The target is the mRNA-degrading endonuclease RelE of the RelBE toxin-antitoxin system, from Streptosporangiaceae.

Target sequence: MSEYERAPFELVVGAAARRAISDKLPADIAVGAVEFITSALLENPYRVGKELHEPLTGVHSARLMRDWRILYEIHDEQEPREVHILDIRHRADAYQRR

Starting nanobody, numbered sequentially along its chain: QVQLQESGGGLVQAGGSLRLSCAASGNTSGIVVMGWYRQAPGKEREFVAGIKGSRTDYADSVKGRFTISRDNAKNTVYLQMNSLKPEDTAVYYCAAVLFEELTVYWGQGTQVTVSS

Predicted starting complex, target first:
Amino acid sequence: MSEYERAPFELVVGAAARRAISDKLPADIAVGAVEFITSALLENPYRVGKELHEPLTGVHSARLMRDWRILYEIHDEQEPREVHILDIRHRADAYQRR
Amino acid sequence: QVQLQESGGGLVQAGGSLRLSCAASGNTSGIVVMGWYRQAPGKEREFVAGIKGSRTDYADSVKGRFTISRDNAKNTVYLQMNSLKPEDTAVYYCAAVLFEELTVYWGQGTQVTVSS
């Protein structure tokens, strides 16, 4: 890795996101989620979503397939850098803390 | 790793039926979702049908005409396509999600052509 380009983010998938993919999500959304979080989201987590306001400061939200949201955190001040996928929710429920 | 092998595509007249198969081989115990997608020339790939546990999901355009099913003993999913329309013409791809790998595996595709 040259000094002009940092190592790629590593992916950490939290328990709620794991349950969503393996259990709760419709099949097409689960496939789309895996493709998105391992590609575009991981490649540039700042570009694909937006940081939320209080009380969810630090949490980012990205759109998935129109009606769904991926909630994640970016841990950019460490090595390896990490993106933590917190949950995948329908937009109607996306910003509730549990 | 997982390999997916589609079969059953071909040419059929409108109103006819076809049955597609997708056999999964390799380390298949971690598959959480299997499904069918299709892509017509000049169009984006679109979801057709998926099976996850006991639930099945269908695109609105095929609901009532297509049925996905699974044979767990053979690690094979099927897509029964009835009342076919020219608009169903596409290359059909099988997909499988392995959760431990966070990976979607794709087959090479099988052509379905529905003539009017």

All structures and effects described here come from comparing computer predictions, not from measurements.

## Variant 1: V104I

The starting nanobody is the first template. Its V104, in CDR3, rests against V31, V34 and E35 on a target helix, and V104I lengthens it by one carbon. The replacement is predicted to be neutral, so the template stays.

Isoleucine touches the same residues. Among other shifts, binder E100 gains a salt bridge with target R18, while binder W106 loses its hydrogen bond to target E35. The site seems to have room for the extra carbon without rewarding it.

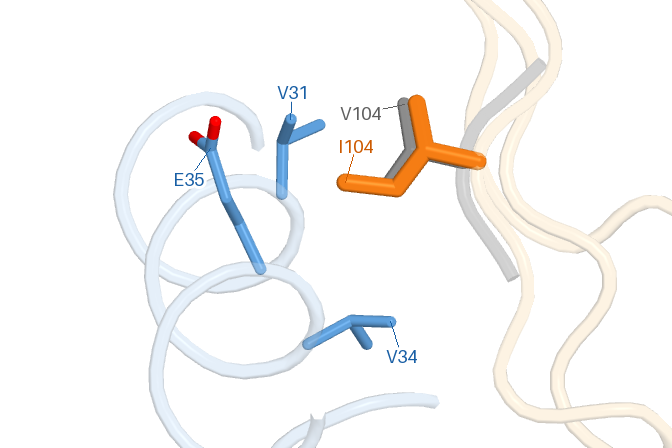
V104I beside target V31, V34 and E35, with the old side chain in gray, the new one in orange and target residues in blue. Here and below, any dashes link polar atoms that lie close in one sampled model; the description keeps to bonds found in a majority of the models.

## Variant 2: V97P

V97P puts proline in place of a CDR3 valine that contacts target V31. Computed binding goes down sharply.

No reliable complex emerges, so there are no new contacts to inspect. Proline restricts the backbone and lacks an amide hydrogen, which may distort the base of CDR3.

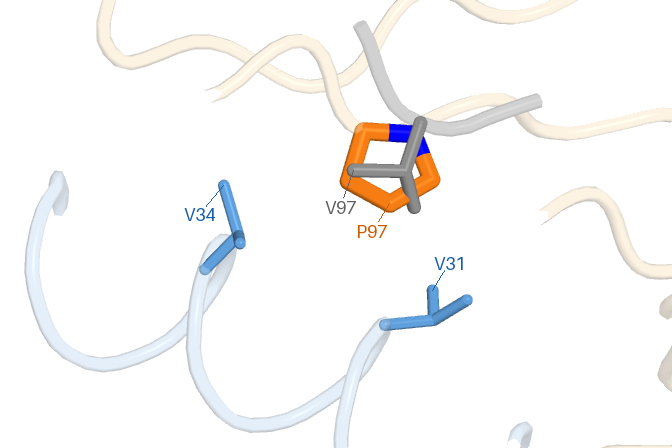
V97P with target V31 and V34.

## Variant 3: V104D

V104D places aspartate where the binder's valine meets target V31, V34 and E35. This is predicted to be strongly deleterious.

The nanobody can no longer be placed on the target with confidence. A likely reason is the cost of burying a negative charge against two valines and next to a glutamate of like charge.

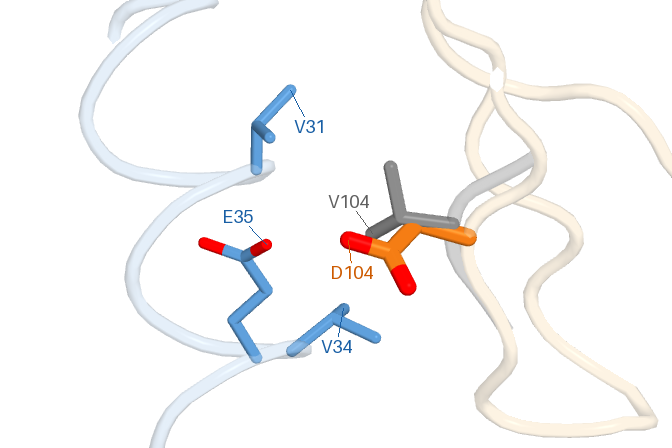
V104D with target V31, V34 and E35.

## Variant 4: L102I

In CDR3, L102 leans on target V13, and L102I moves the branch point of its side chain. Computed binding is essentially unchanged, and leucine stays.

Isoleucine keeps that contact and also reaches target R18, I21 and V34. Binder F99 meanwhile trades target I21 for S22 and gains a backbone hydrogen bond to R18. The packing may be redistributed more than improved: a longer list of contacts need not mean a better design.

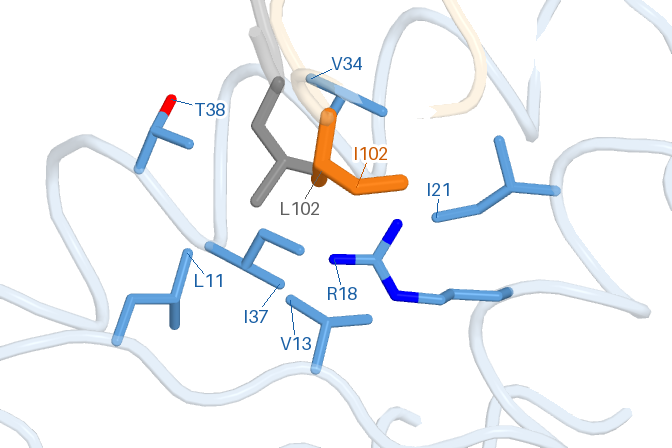
L102I among target residues including V13, R18, I21 and V34.

## Variant 5: G50E

G50, in CDR2, only grazes target A27. G50E, which gives it an acidic side chain, is predicted to diminish binding severely.

The variant has no dependable binding pose. Glycine may leave space that the target needs for a close approach, so even a residue with little contact can be hard to replace.

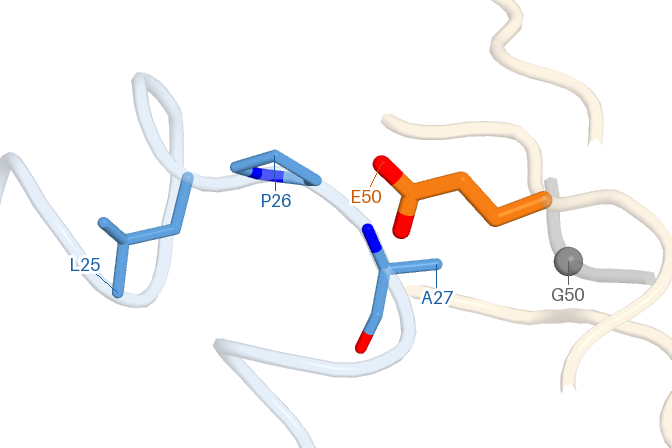
G50E near target L25, P26 and A27.

## Variant 6: D57G+L102I

D57G removes a CDR2 side chain that lies against target P26 and hydrogen-bonds to the backbone of A27. L102I again alters the leucine touching target V13. Together they are predicted to be deleterious.

G57 makes no lasting contact, while I102 reaches target V13, R18, I21 and V34 as before. Since L102I alone is neutral, the loss of the aspartate and its hold on the target backbone is the probable cause.

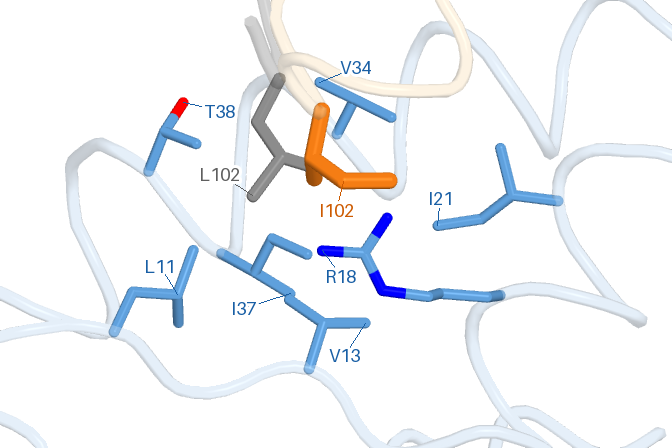
L102I with nearby target residues including V13, R18, I21 and V34.

## Variant 7: G50R

G50R puts a long, positive side chain on the binder glycine that brushes target A27. Computed binding goes down steeply.

Again the complex is too uncertain to interpret. With both charges faring badly here, a shortage of space or a need for glycine's backbone freedom is more plausible than an electrostatic explanation.

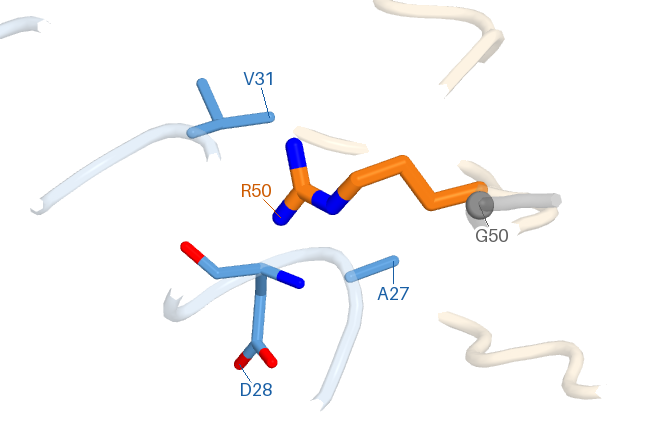
G50R near target A27, D28 and V31.

## Variant 8: V33F+I51M

V33F enlarges a CDR1 valine that sits on target A27, and I51M changes a CDR2 residue that hardly reaches the same alanine. The pair is predicted to diminish binding greatly.

F33 touches target A27 and V31, M51 has no persistent contact, and binder D57 comes away from target P26. The ring may be too bulky for this spot, although the two replacements are not tested separately.

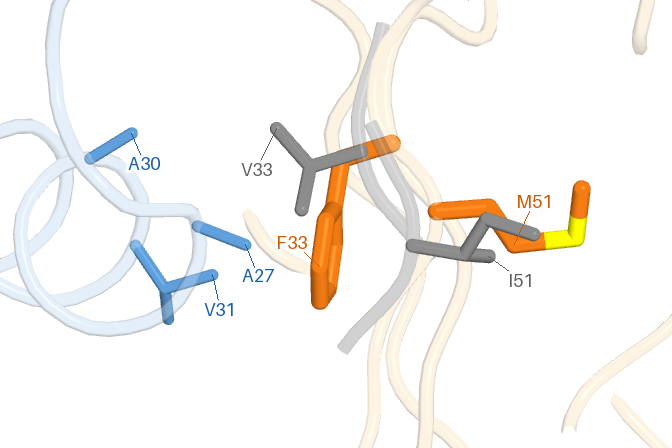
V33F+I51M with target A27, A30 and V31.

## Variant 9: R55L

R55L exchanges a CDR2 arginine lying against target P26 for leucine. The predicted effect is neutral, and the template is retained.

Leucine makes no consistent contact with the target, while Y37 in the binder framework picks up a hydrogen bond to target D28. The arginine's contact appears to be dispensable.

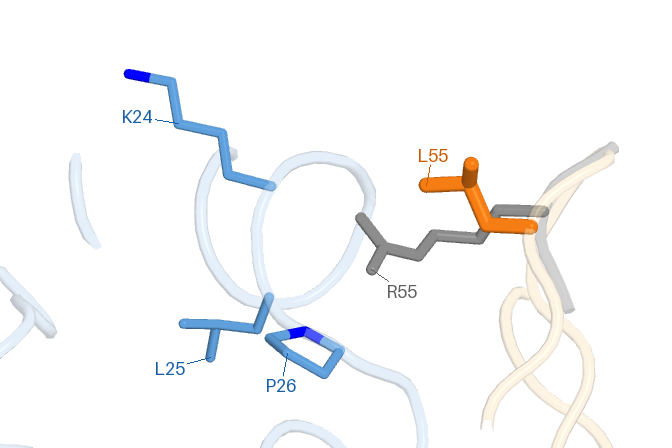
R55L near target K24, L25 and P26.

## Variant 10: G50N

G50N introduces a modest, uncharged side chain at the binder glycine next to target A27. It is predicted to be highly deleterious.

No trustworthy pose results. Acidic, basic and neutral replacements now share the same fate, which suggests that this position needs the small size or flexibility of glycine.

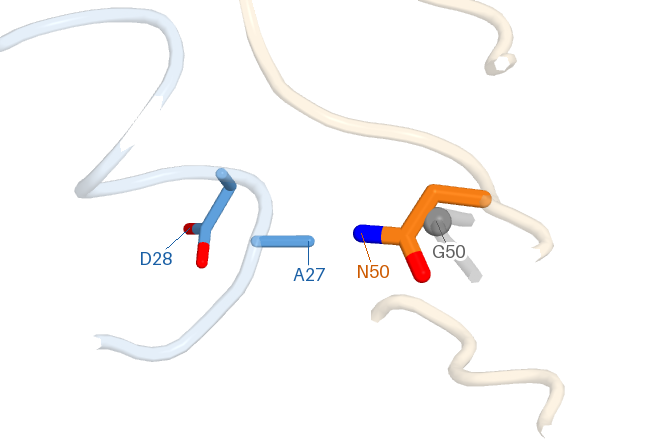
G50N beside target A27 and D28.

## Variant 11: I51F+F99Y

I51F alters the CDR2 residue that skims target A27, while F99Y adds a hydroxyl to a CDR3 ring resting on target R18 and I21. Computed binding holds steady, and neither replacement is kept.

F51 remains marginal to the interface. Y99 contacts target R18 and S22 and makes a backbone hydrogen bond to R18, but leaves I21. These gains and losses may roughly cancel.

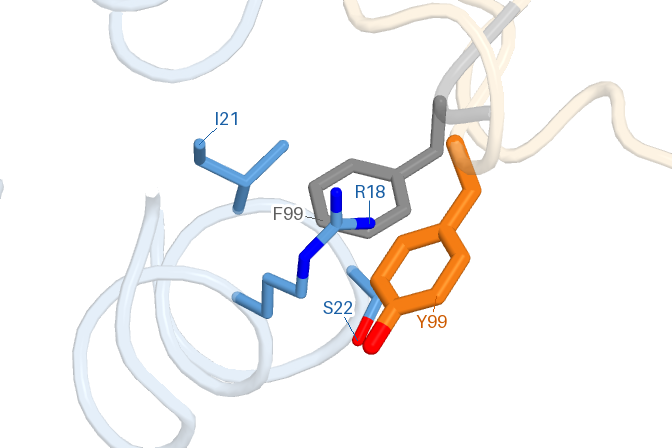
F99Y with target R18, I21 and S22.

## Variant 12: D57I+T103Y

D57I replaces the aspartate that touches target P26 and bonds to the A27 backbone. T103Y enlarges a CDR3 residue in faint contact with target V34. Computed binding goes down.

Both new side chains only brush the target. A hydrogen bond to the backbone of target D23 also passes from binder K52 to R55. Isoleucine cannot reproduce the aspartate's hydrogen bond, an explanation consistent with D57G, but the tyrosine may contribute too.

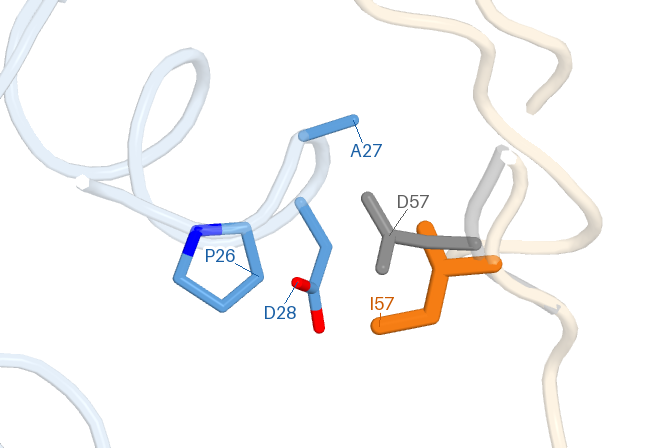
D57I with target P26, A27 and D28.

## Variant 13: F99Y+V104L

F99Y modifies the ring on target R18 and I21, and V104L extends the valine on target V31, V34 and E35. The combination is predicted to be neutral and is not carried forward.

Y99 behaves as it did earlier. L104 keeps target V31 and E35 but gives up V34, which binder V97 now touches, and binder W106 loses its hydrogen bond to E35. As with isoleucine, a slightly larger aliphatic residue seems acceptable at position 104.

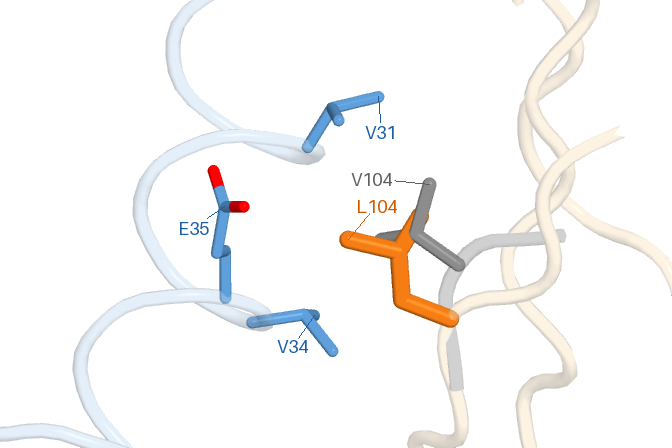
V104L against target V31, V34 and E35.

## Variant 14: V104A

V104A trims the binder valine that spans target V31, V34 and E35 to a methyl side chain. The replacement is predicted to diminish binding.

Alanine reaches only E35, and binder L102 shifts from target V13 to V34. Taken together, the variants at position 104 suggest that it needs a hydrophobic side chain at least as large as valine to cover the helix.

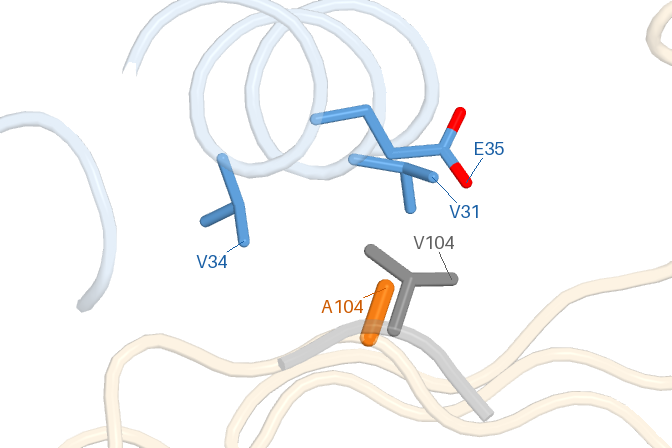
V104A beside target V31, V34 and E35.

## Variant 15: K52R

K52, in CDR2, hydrogen-bonds to the backbone of target I21, D23 and L25 and lies against S22 and D23. K52R keeps the positive charge but changes its shape. It is predicted to boost binding, and this variant becomes the template.

Arginine bonds to the backbone of target I21, S22 and L25 while resting on D23. Its broad guanidinium group may better match the carbonyl oxygens exposed where the target helix ends.

Other contacts move as well. Binder R55 gains a hydrogen bond to the backbone of target K24, binder L102 moves from target V13 to L11 and V34, and binder D57 loses its hold on target P26 and A27. The benefit may reflect this whole adjustment.

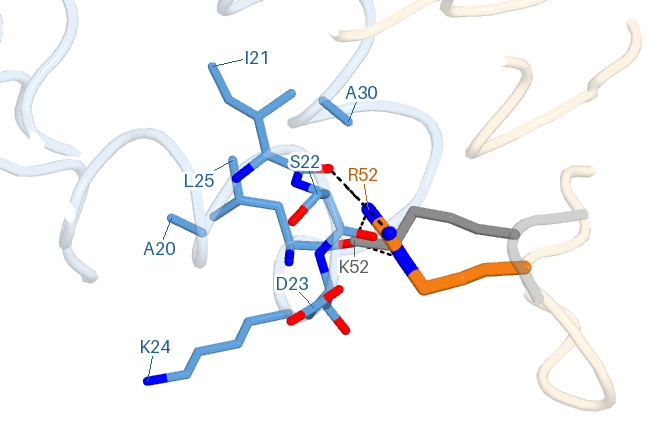
K52R among target residues including I21, S22, D23 and L25.

## Variant 16: V33M

On the new template, V33M lengthens the CDR1 valine that contacts target A27. This is predicted to be deleterious.

Methionine finds no partner beyond A27. Binder D57 regains its bond to that residue's backbone, but R52 switches a hydrogen bond from target S22 to D23, and W106 loses its packing against target E35. Extra bulk may nudge the nanobody out of register, which would also fit the variant containing V33F.

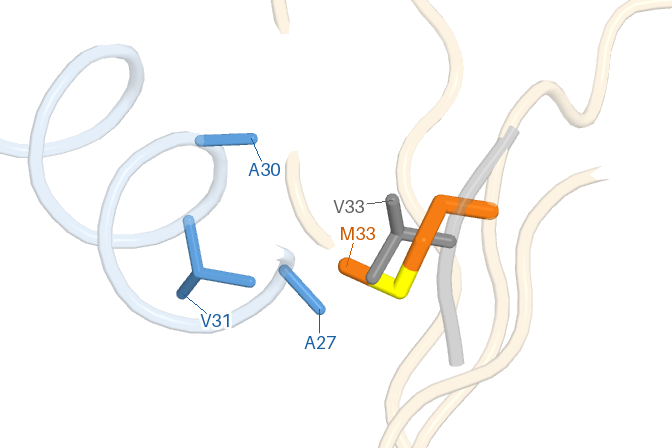
V33M with target A27, A30 and V31.

## Variant 17: V97L+T103K

V97L extends the CDR3 valine on target V31, and T103K puts lysine where threonine scarcely meets target V34. Computed binding goes up, and both replacements join K52R in the template.

L97 now lies against target A30 and V34, while K103 stays peripheral. Binder L102 returns to target V13, leaving L11 and T38. Leucine plausibly fills the space over the hydrophobic helix face more fully, but neither replacement is tested alone, so the gain belongs to the pair.

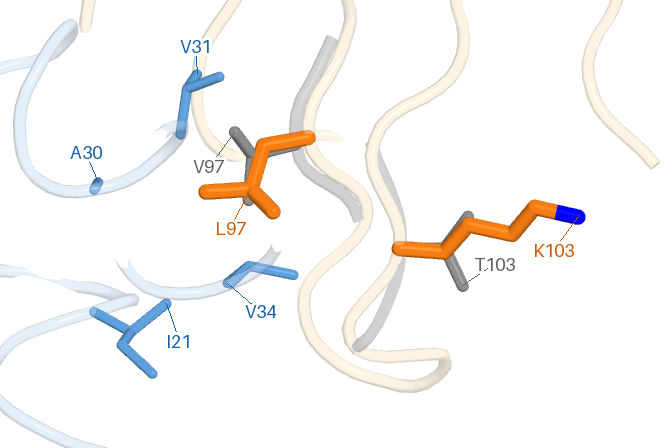
V97L+T103K with target I21, A30, V31 and V34.

## Variant 18: R55N

In the current template, R55 makes only glancing contact with target D23 and K24. R55N shortens it and removes its charge. Computed binding stays about level, so arginine remains.

Asparagine has no stable contact with the target. Together with R55L, this suggests that position 55 contributes little to the interface.

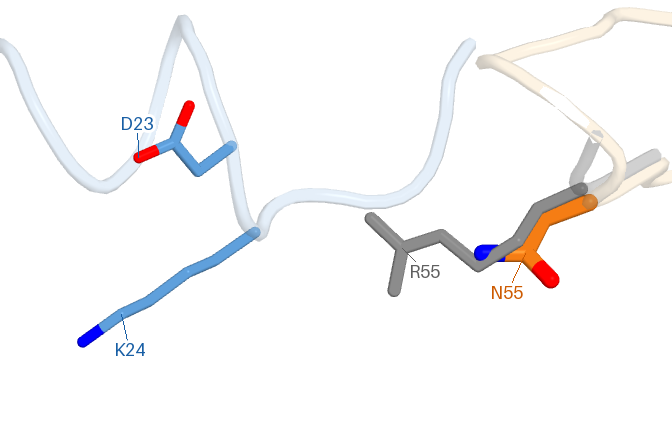
R55N near target D23 and K24.

## Variant 19: F99I

Binder F99 now rests on target R18, I21 and S22, and F99I swaps its ring for a smaller, branched side chain. The replacement is predicted to be beneficial and is kept.

Isoleucine contacts target I21 and S22 and forms a backbone hydrogen bond to R18. Binder L97 also gains contact with target I21 and V31. Tyrosine made the same kind of hydrogen bond in neutral variants, so the likelier explanation is that a compact residue lets CDR3 settle more closely around L97.

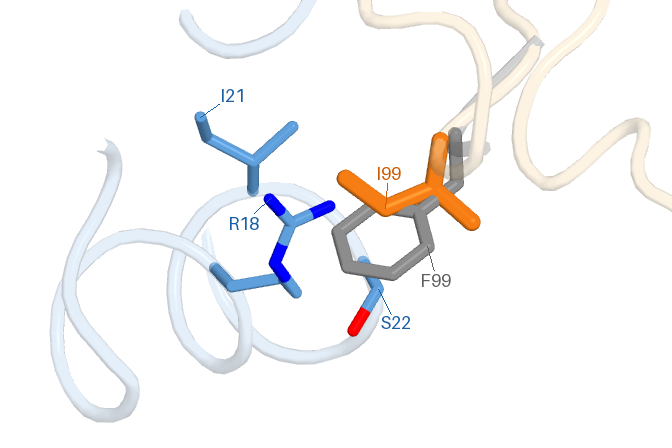
F99I beside target R18, I21 and S22.

## The final design and what the predictions favor

The best design overall carries K52R+V97L+F99I+T103K. Its predicted binding is far better than that of the starting nanobody, and its interface is modelled with confidence.

Final sequence: QVQLQESGGGLVQAGGSLRLSCAASGNTSGIVVMGWYRQAPGKEREFVAGIRGSRTDYADSVKGRFTISRDNAKNTVYLQMNSLKPEDTAVYYCAALLIEELKVYWGQGTQVTVSS

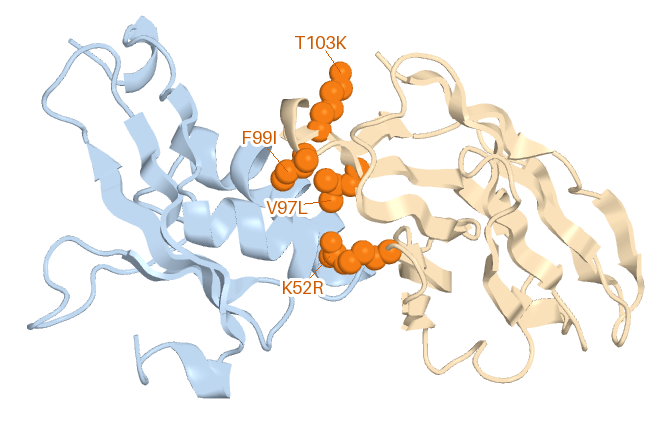
The whole final complex, with the target in pale blue, the binder in pale orange and the side chains of K52R+V97L+F99I+T103K as orange spheres.

The predictions favor medium-sized aliphatic side chains in CDR3 against the target's hydrophobic surface. Binder L97, introduced together with the peripheral K103, covers target I21, A30, V31 and V34. Next to it, isoleucine is preferred to phenylalanine at position 99, over target I21 and S22. Position 102 accepts leucine or isoleucine against target V13. Position 104 accepts valine, isoleucine or, in the pairing tested, leucine against target V31 and E35.

In CDR2, they favor side chains that hydrogen-bond to the target backbone: arginine at position 52 for target I21, S22 and L25, and aspartate at position 57, whose bond to target A27 is present in the final complex. The binder's framework residues Y37, F47 and W106 meet target V31, D28 and E35, respectively, and V32 in CDR1 meets target S22, but no alternatives are tested at these positions. Position 55 appears tolerant of change.

Near target A27, the predictions favor keeping the binder small, with glycine at position 50 and valine at position 33. They argue against added bulk at either site, proline at position 97, removal of the aspartate at position 57, and an acidic or undersized side chain at position 104.